# Substitutions in a minibinder against a Nocardioides pyridoxamine 5'-phosphate oxidase family protein

The starting design was a helical minibinder of 77 residues, modelled against a pyridoxamine 5'-phosphate oxidase family protein from Nocardioides. All structures and outcomes here were computed, and none was tested experimentally.

Target sequence: MSTVPGRHPHLAELPAFECWSLLETAEIARVAWTGPRGVLVVPVNYTISDGALWFRTTPGAEVVRDTTEGWVAVEVDSLDPQSRSGWSVVVRGPVGLVDAEEAPDRLAELRVWPPGLRTAYARVEPGEVTGRRLLPGA

Starting design: MSAERLERLSDEFLEIAERNLSPEKAEEFKEELEKLEREIEGMSDEEIKEYVMNGLAKLIYSMPPEAREYFIRVIEQ

Predicted complex (target, then binder):
Amino acid sequence: MSTVPGRHPHLAELPAFECWSLLETAEIARVAWTGPRGVLVVPVNYTISDGALWFRTTPGAEVVRDTTEGWVAVEVDSLDPQSRSGWSVVVRGPVGLVDAEEAPDRLAELRVWPPGLRTAYARVEPGEVTGRRLLPGA
Amino acid sequence: MSAERLERLSDEFLEIAERNLSPEKAEEFKEELEKLEREIEGMSDEEIKEYVMNGLAKLIYSMPPEAREYFIRVIEQ
């Protein structure tokens, strides 16, 4: 064991299955990618479905246009400053636009709004899923 | 992960799939598992461990939530 639990705050790597489990417990992610003027980061509502990460974006979304031959990074966390504990998971992989009928029902439920408004859906194919848990000290 | 542990894990997963998924879904599961087994040819044991666990997690999270628990329990043993 490389750490002594309960003495000082420390980071532990998360196994792949715990990363996926944690991703189902949150609703907000940060999507980061390289754009024409440098790195960009935006918050999105997301869901996990069919082994992939999905989020809504506007038509012509910069993230998809900017990453046609690269990966995005999607970070999700739950951190409590008071207890100094929590977790962070990063999903990296290619992103693409999908038709609304291919998107999970959960994302489609956000379409309860006036007709004529068009919303694009994005899907991230996970190439790498990694995570860290911040463990509280004594 | 050794090839022997992967084979035992694969056998247990196929049994769970046959018991708990429709025949169509169980066959899809089997095909994806066989794909993973082909993709690891030539990898070291360390590379296999990471690759297989990532692939299995993604596969299991593509299934209905009510079926996942049976698979996850096997992984955690």

The binder sat mainly with its third helix against a target helix running through Ala16, Phe17, Trp20, Ser21 and Glu24. Binder Met53, Ala57, Ile60 and Ile75 gathered around target Phe17, with Ala57 also touching Ala16. Binder Tyr61 lay on Trp20, Ser21 and Glu24, and binder Arg68, in helix 4, formed a salt bridge with Glu24.

Nearby target loops supplied the rest of the site. Binder Lys58 rested on Trp20 and Gly51, paired with Glu125 and hydrogen-bonded to the backbone of Pro126. Binder Ser62 touched target Asp50, and the backbone of Tyr61 bonded to that of Gly51.

Each variant was made from the running best and compared with it. All substitutions were in the binder.

## p.Met53Leu

When the binder took on p.Met53Leu, its predicted engagement with the target was greatly enhanced. Both side chains packed against target Phe17 from helix 3. Leucine is branched and less flexible than methionine, so it may have settled against the ring at a lower cost.

Elsewhere, binder Ile75 left Phe17, while binder Lys25 in helix 2 gained a salt bridge to target Asp50 and a hydrogen bond to its backbone, though it also approached the like-charged target Arg123. This variant became the running best.

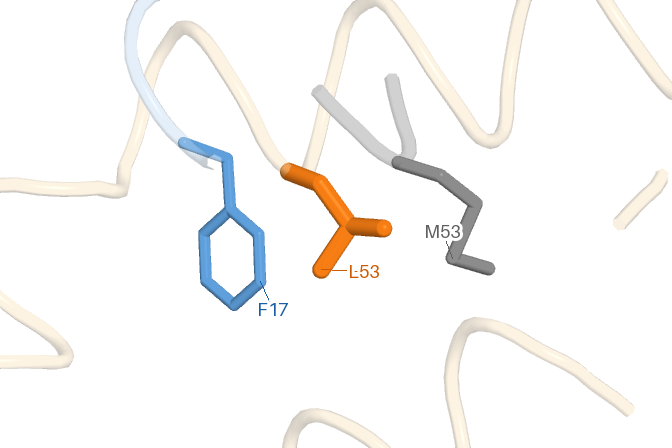
The p.Met53Leu site beside target Phe17, with the old binder laid onto the new pose, the old side chain in gray, the new one in orange and the target residue in blue. Each close-up shows one of several predicted models, with close polar atoms joined by dashes; the text follows the consensus of the predictions, so the two can differ.

## p.Lys58Gln

For binding to the target, p.Lys58Gln was computed to be strongly unfavorable. Lys58 had lain on target Trp20 and reached both Glu125 and the Pro126 backbone. Glutamine can donate hydrogen bonds, but it is shorter and uncharged, so losing the salt bridge was a plausible cause. The variant could not be placed reliably on the target, and Lys58 stayed.

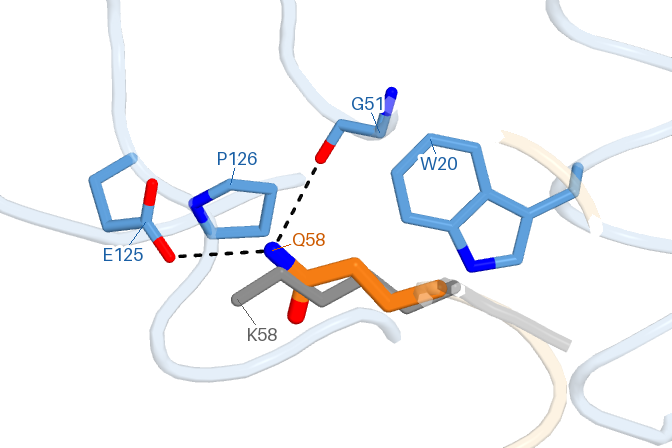
The p.Lys58Gln site with target Trp20, Gly51, Glu125 and Pro126.

## p.Glu37Arg, p.Ser62Ala and p.Pro65Arg

With p.Glu37Arg, p.Ser62Ala and p.Pro65Arg, the complex was expected to form less readily. Positions 37, in helix 2, and 65, in helix 4, held no lasting target contact before or after. In the running best, Ser62 touched target Asp50 and hydrogen-bonded to the Gly51 backbone; alanine kept only the Asp50 contact.

Binder Tyr61 also lost its backbone bond to Gly51, and binder Ala57 lost a contact with Trp20, while Lys58 gained packing on target Pro126. This variant alone could not apportion the loss, and it was set aside.

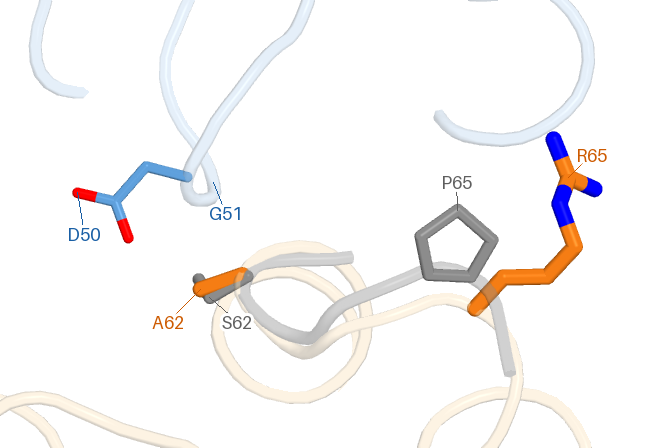
The p.Ser62Ala and p.Pro65Arg sites with target Asp50 and Gly51.

## p.Ser62Ala

When the binder took on p.Ser62Ala alone, its modelled engagement was impaired. Ala62 still touched target Asp50, but the hydrogen bond to Gly51 disappeared and binder Ala57 again came away from Trp20. This substitution was thus enough to cause a loss without the two arginines. A small polar side chain probably suited this loop better than a methyl group, and Ser62 was retained.

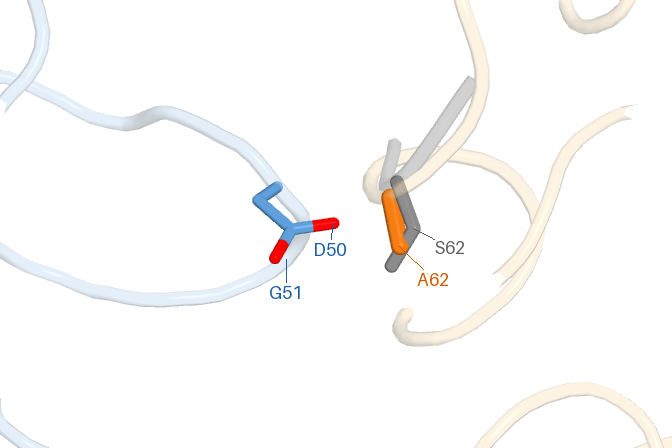
The p.Ser62Ala site with target Asp50 and Gly51.

## p.Lys58Pro

The prediction for p.Lys58Pro was strongly unfavorable, and no dependable bound arrangement emerged. Proline lacks the length to lie along target Trp20 and the amine that had met Glu125 and Pro126. It also has no backbone NH, so it may have distorted helix 3. The running best was unchanged.

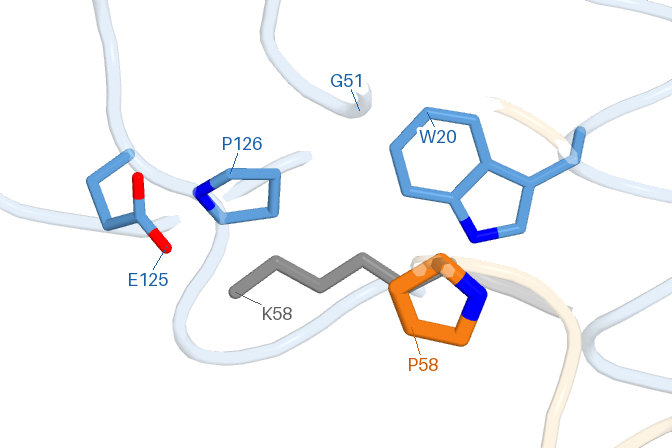
The p.Lys58Pro site with target Trp20, Gly51, Glu125 and Pro126.

## p.Ala57Asn

After p.Ala57Asn, the complex was predicted to form far less readily. The methyl group of Ala57, in helix 3, had fitted against target Ala16, Phe17 and Trp20. A larger, polar amide probably found neither room nor hydrogen-bond partners there, although the variant's position was too uncertain to show this. Ala57 was kept.

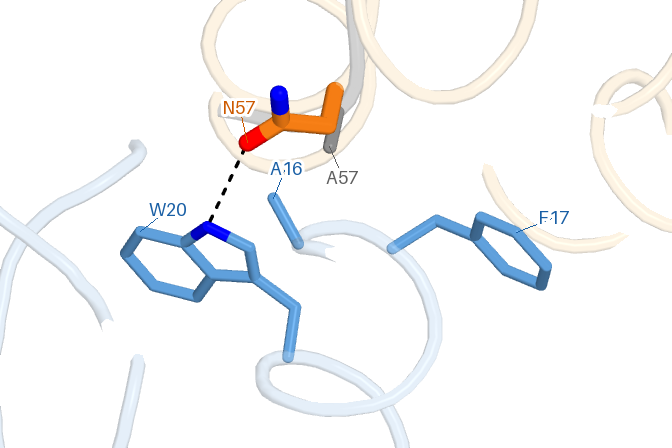
The p.Ala57Asn site with target Ala16, Phe17 and Trp20.

## p.Ala67Phe

When the binder took on p.Ala67Phe, its computed engagement was impaired. Neither residue at this helix 4 position made steady contact with the target, so the contacts did not explain the loss. The bulky ring may have disturbed the binder's own packing. It was not carried forward.

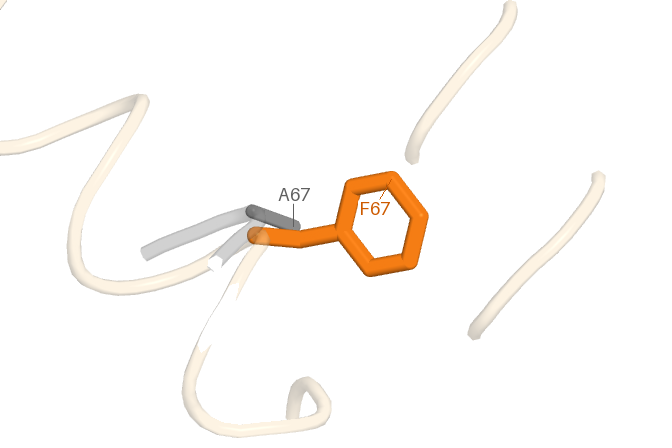
The p.Ala67Phe site, with no target residue close enough to be drawn.

## p.Phe13Met, p.Ile48Val and p.Lys58Gln

Together, p.Phe13Met, p.Ile48Val and p.Lys58Gln were strongly unfavorable for predicted binding, and left the binder without a trustworthy placement. Phe13 in helix 1 and Ile48 in helix 3 had not been in regular contact with the target, whereas Lys58 had engaged target Trp20, Glu125 and Pro126. Since p.Lys58Gln had produced a large loss by itself, the result said little about the other two. None was adopted.

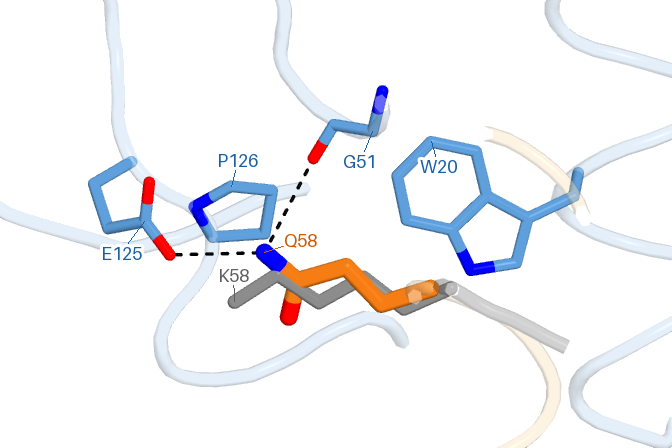
The p.Lys58Gln site in this combination, with target Trp20, Gly51, Glu125 and Pro126.

## p.Lys58Leu

With p.Lys58Leu, the complex was expected to form far less readily, and its geometry was uncertain. Leucine suits a helix and could in principle pack on target Trp20, but it offers nothing to Glu125 or the Pro126 backbone. This suggested that hydrophobic packing alone could not replace the lysine, which remained.

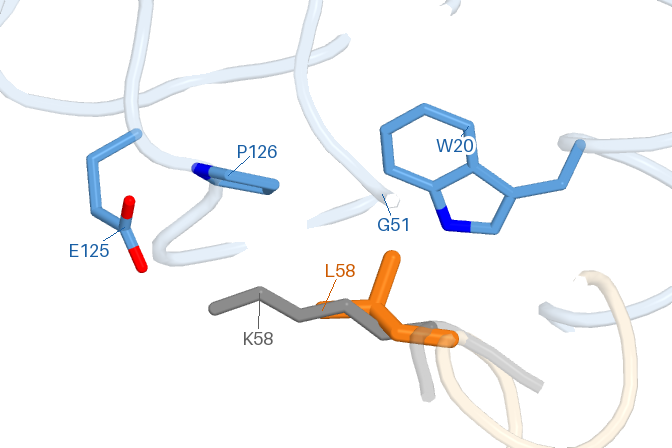
The p.Lys58Leu site with target Trp20, Gly51, Glu125 and Pro126.

## p.Ala3Pro, p.Phe13Met and p.Glu50Gln

When the binder took on p.Ala3Pro, p.Phe13Met and p.Glu50Gln, its predicted engagement was greatly enhanced. Positions 3 and 13 lay in helix 1 and position 50 in helix 3. None touched the target consistently before or after, so direct contacts offered no explanation.

Proline is often accommodated at the start of a helix, methionine might have altered internal packing, and glutamine removed a negative charge from a binder facing several acidic residues. Any of these could have contributed, but none was isolated. All three were carried into the new running best.

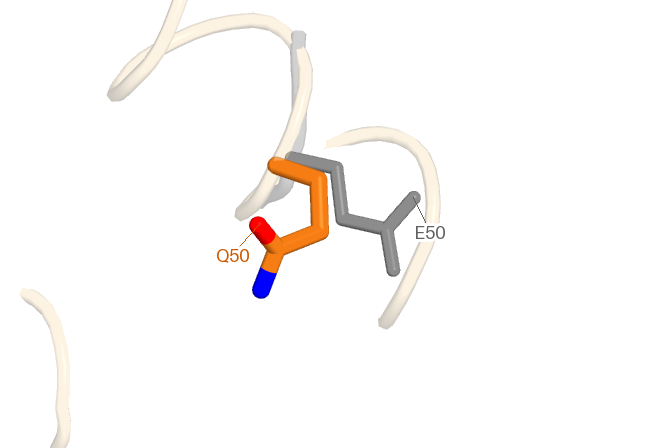
The p.Glu50Gln site, with no target residue close enough to be drawn.

## p.Lys25Glu, p.Asn54Arg and p.Ala57Pro

The combination of p.Lys25Glu, p.Asn54Arg and p.Ala57Pro was computed to be strongly unfavorable, with no reliable docking. Lys25 had paired with target Asp50, which glutamate would be expected to repel, even if it suited nearby Arg123. Asn54, in helix 3, had hydrogen-bonded to the backbone of target Phe17, where arginine might have been too long. Proline at 57 risked bending the helix where it met Ala16 and Phe17. These possible causes could not be separated, and the variant was dropped.

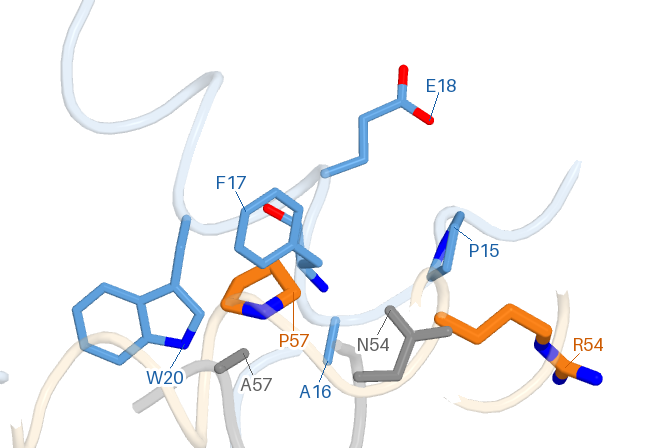
The p.Asn54Arg and p.Ala57Pro sites, with the variant laid onto the earlier design's pose beside target Pro15, Ala16, Phe17, Glu18 and Trp20.

## p.Arg8Glu

After p.Arg8Glu, the complex was predicted to form about as readily. Position 8, in helix 1, had no persistent target contact with either charge, which probably explained why the reversal was tolerated. The running best kept Arg8.

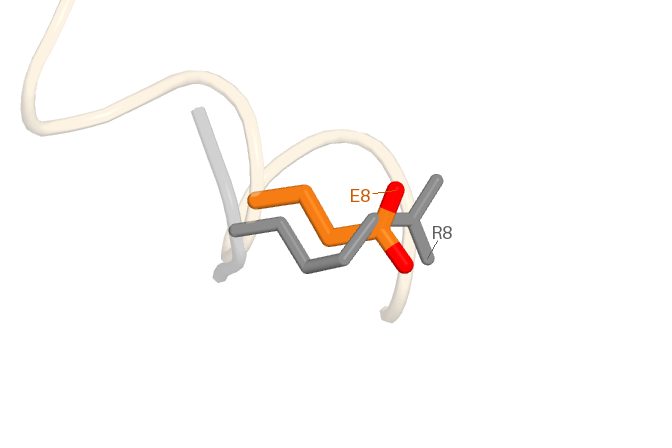
The p.Arg8Glu site, with no target residue close enough to be drawn.

## p.Lys58Arg, p.Ser62Asp and p.Arg68Ile

When the binder took on p.Lys58Arg, p.Ser62Asp and p.Arg68Ile, its modelled engagement was severely impaired, and no convincing pose was found. Arginine preserved the charge at 58 but brought a bulkier tip to the space by target Glu125 and Pro126. Aspartate put a negative charge where Ser62 had touched target Asp50, and isoleucine removed the means of pairing with target Glu24. The variant was discarded without showing whether arginine alone could serve at 58.

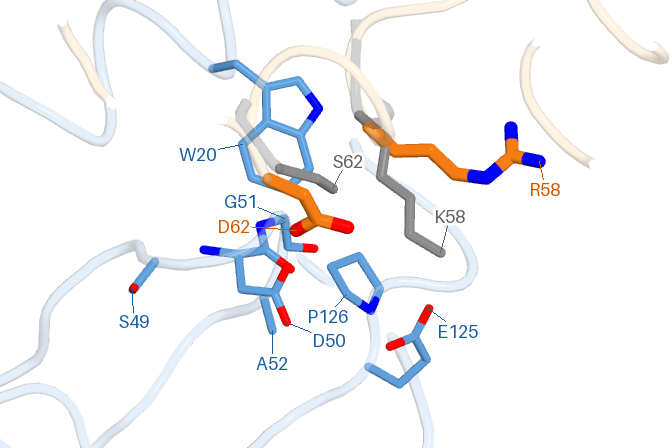
The p.Lys58Arg and p.Ser62Asp sites, with the variant laid onto the earlier design's pose beside target Trp20, Ser49, Asp50, Gly51, Ala52, Glu125 and Pro126.

## p.Lys58Gln in the updated background

In the updated running best, p.Lys58Gln was strongly unfavorable for predicted binding. This time the model could be read: Gln58 packed on target Trp20, Gly51 and Pro126, and hydrogen-bonded to Glu125 and the Gly51 backbone. It lacked the lysine's salt bridge and its bond to the Pro126 backbone. Well-placed neutral contacts apparently could not make up for that charged reach, and Lys58 stayed.

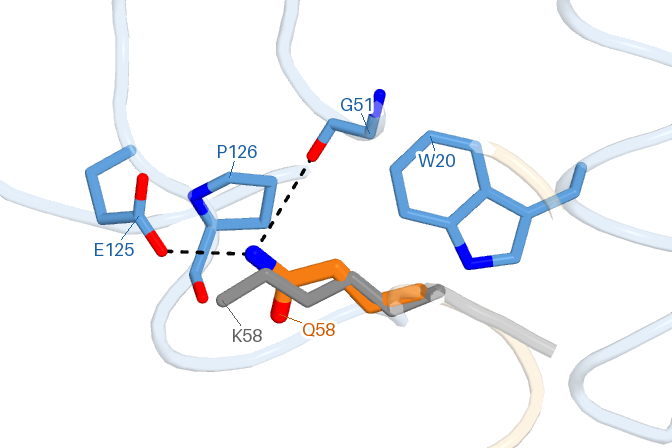
The p.Lys58Gln site in the updated background, with target Trp20, Gly51, Glu125 and Pro126.

## p.Ser62Ala in the updated background

With p.Ser62Ala, the updated binder's complex was expected to form less readily. Both serine and alanine touched target Asp50, and binder Tyr61 gained a contact with Ser21. Here Ser62 had shown no steady hydrogen bond to Gly51, so that bond could not fully explain the recurring preference for serine. The contacts left the cause open, and Ser62 was kept.

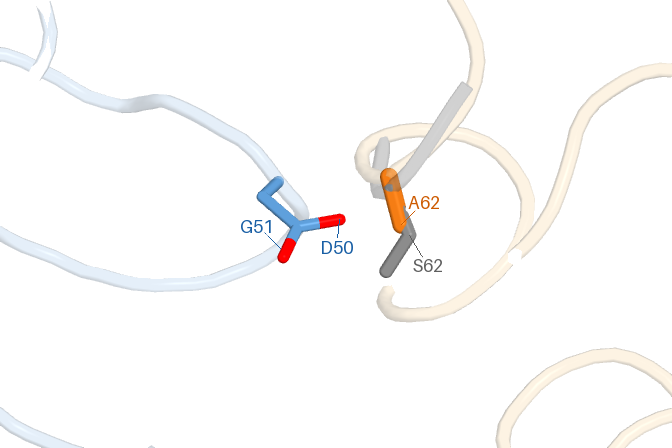
The p.Ser62Ala site in the updated background, with target Asp50 and Gly51.

## p.Pro65Arg

When the binder took on p.Pro65Arg alone, its predicted engagement was roughly preserved. Pro65 had made no lasting target contact, whereas Arg65 formed a salt bridge with target Glu24. Binder Arg68 already paired with that glutamate, so another partner may have added little. The running best retained proline.

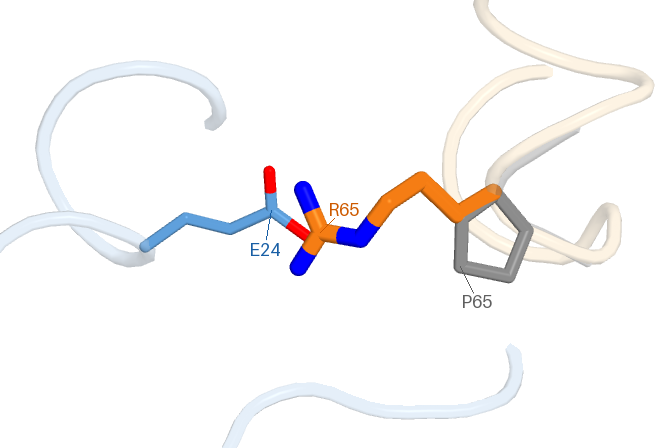
The p.Pro65Arg site with target Glu24.

## p.Pro23Gly

On computed binding, p.Pro23Gly had essentially no effect. Neither residue at this helix 2 position engaged the target steadily, and the added backbone freedom of glycine seemed to be tolerated. It was not carried forward.

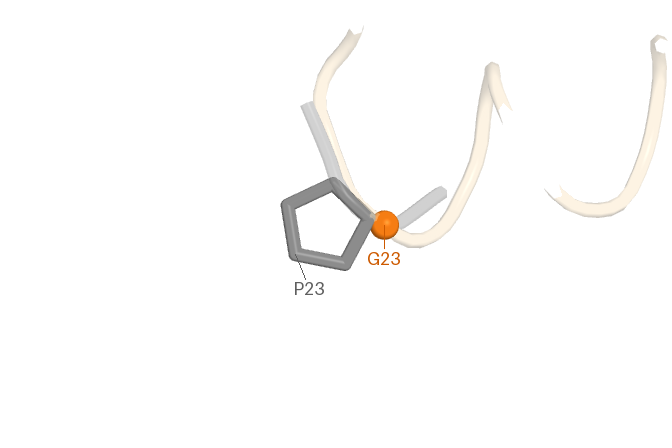
The p.Pro23Gly site, with no target residue close enough to be drawn.

## p.Tyr61Phe

After p.Tyr61Phe, the complex was predicted to form about as readily. Like Tyr61, Phe61 packed on target Phe17, Trp20 and Glu24 and kept the backbone hydrogen bond to Gly51; it also touched Ser21. The ring and backbone therefore seemed to do the work, with the hydroxyl dispensable. Tyr61 remained.

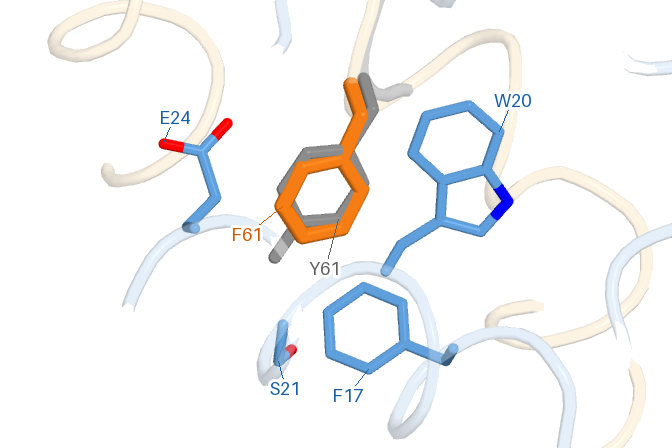
The p.Tyr61Phe site with target Phe17, Trp20, Ser21 and Glu24.

## The final design

The overall best carried p.Ala3Pro, p.Phe13Met, p.Glu50Gln and p.Met53Leu. It was predicted to bind far better than the starting design, and its interface was modelled with confidence.

Final design: MSPERLERLSDEMLEIAERNLSPEKAEEFKEELEKLEREIEGMSDEEIKQYVLNGLAKLIYSMPPEAREYFIRVIEQ

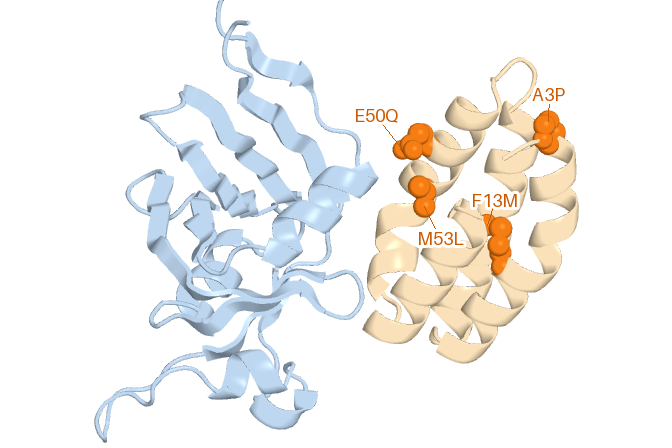
The whole final complex, with the target in pale blue, the binder in pale orange and the side chains that differ from the start as orange spheres.

## What the predictions favored for this target

The predictions favored a nonpolar surface around target Phe17, formed in the final design by binder Leu53, Ala57, Ile60, Tyr61 and Ile72. Leucine was preferred to methionine at 53, small alanine suited 57, and either tyrosine or phenylalanine served at 61.

Around that patch, they favored lysine at binder position 58, spanning target Trp20 to reach Glu125 and the Pro126 backbone, and serine over alanine at 62, beside target Asp50. Binder Lys25 paired with Asp50, Arg68 with Glu24, and Asn54 bonded to the Phe17 backbone, though these three were changed only in combinations and their individual worth remained unknown.

The predictions argued against uncharged residues at 58, asparagine at 57, phenylalanine at 67 and proline within the contacting stretch of helix 3. An extra salt bridge to Glu24 brought no clear benefit, whereas substitutions away from the contact surface could change predicted binding in either direction.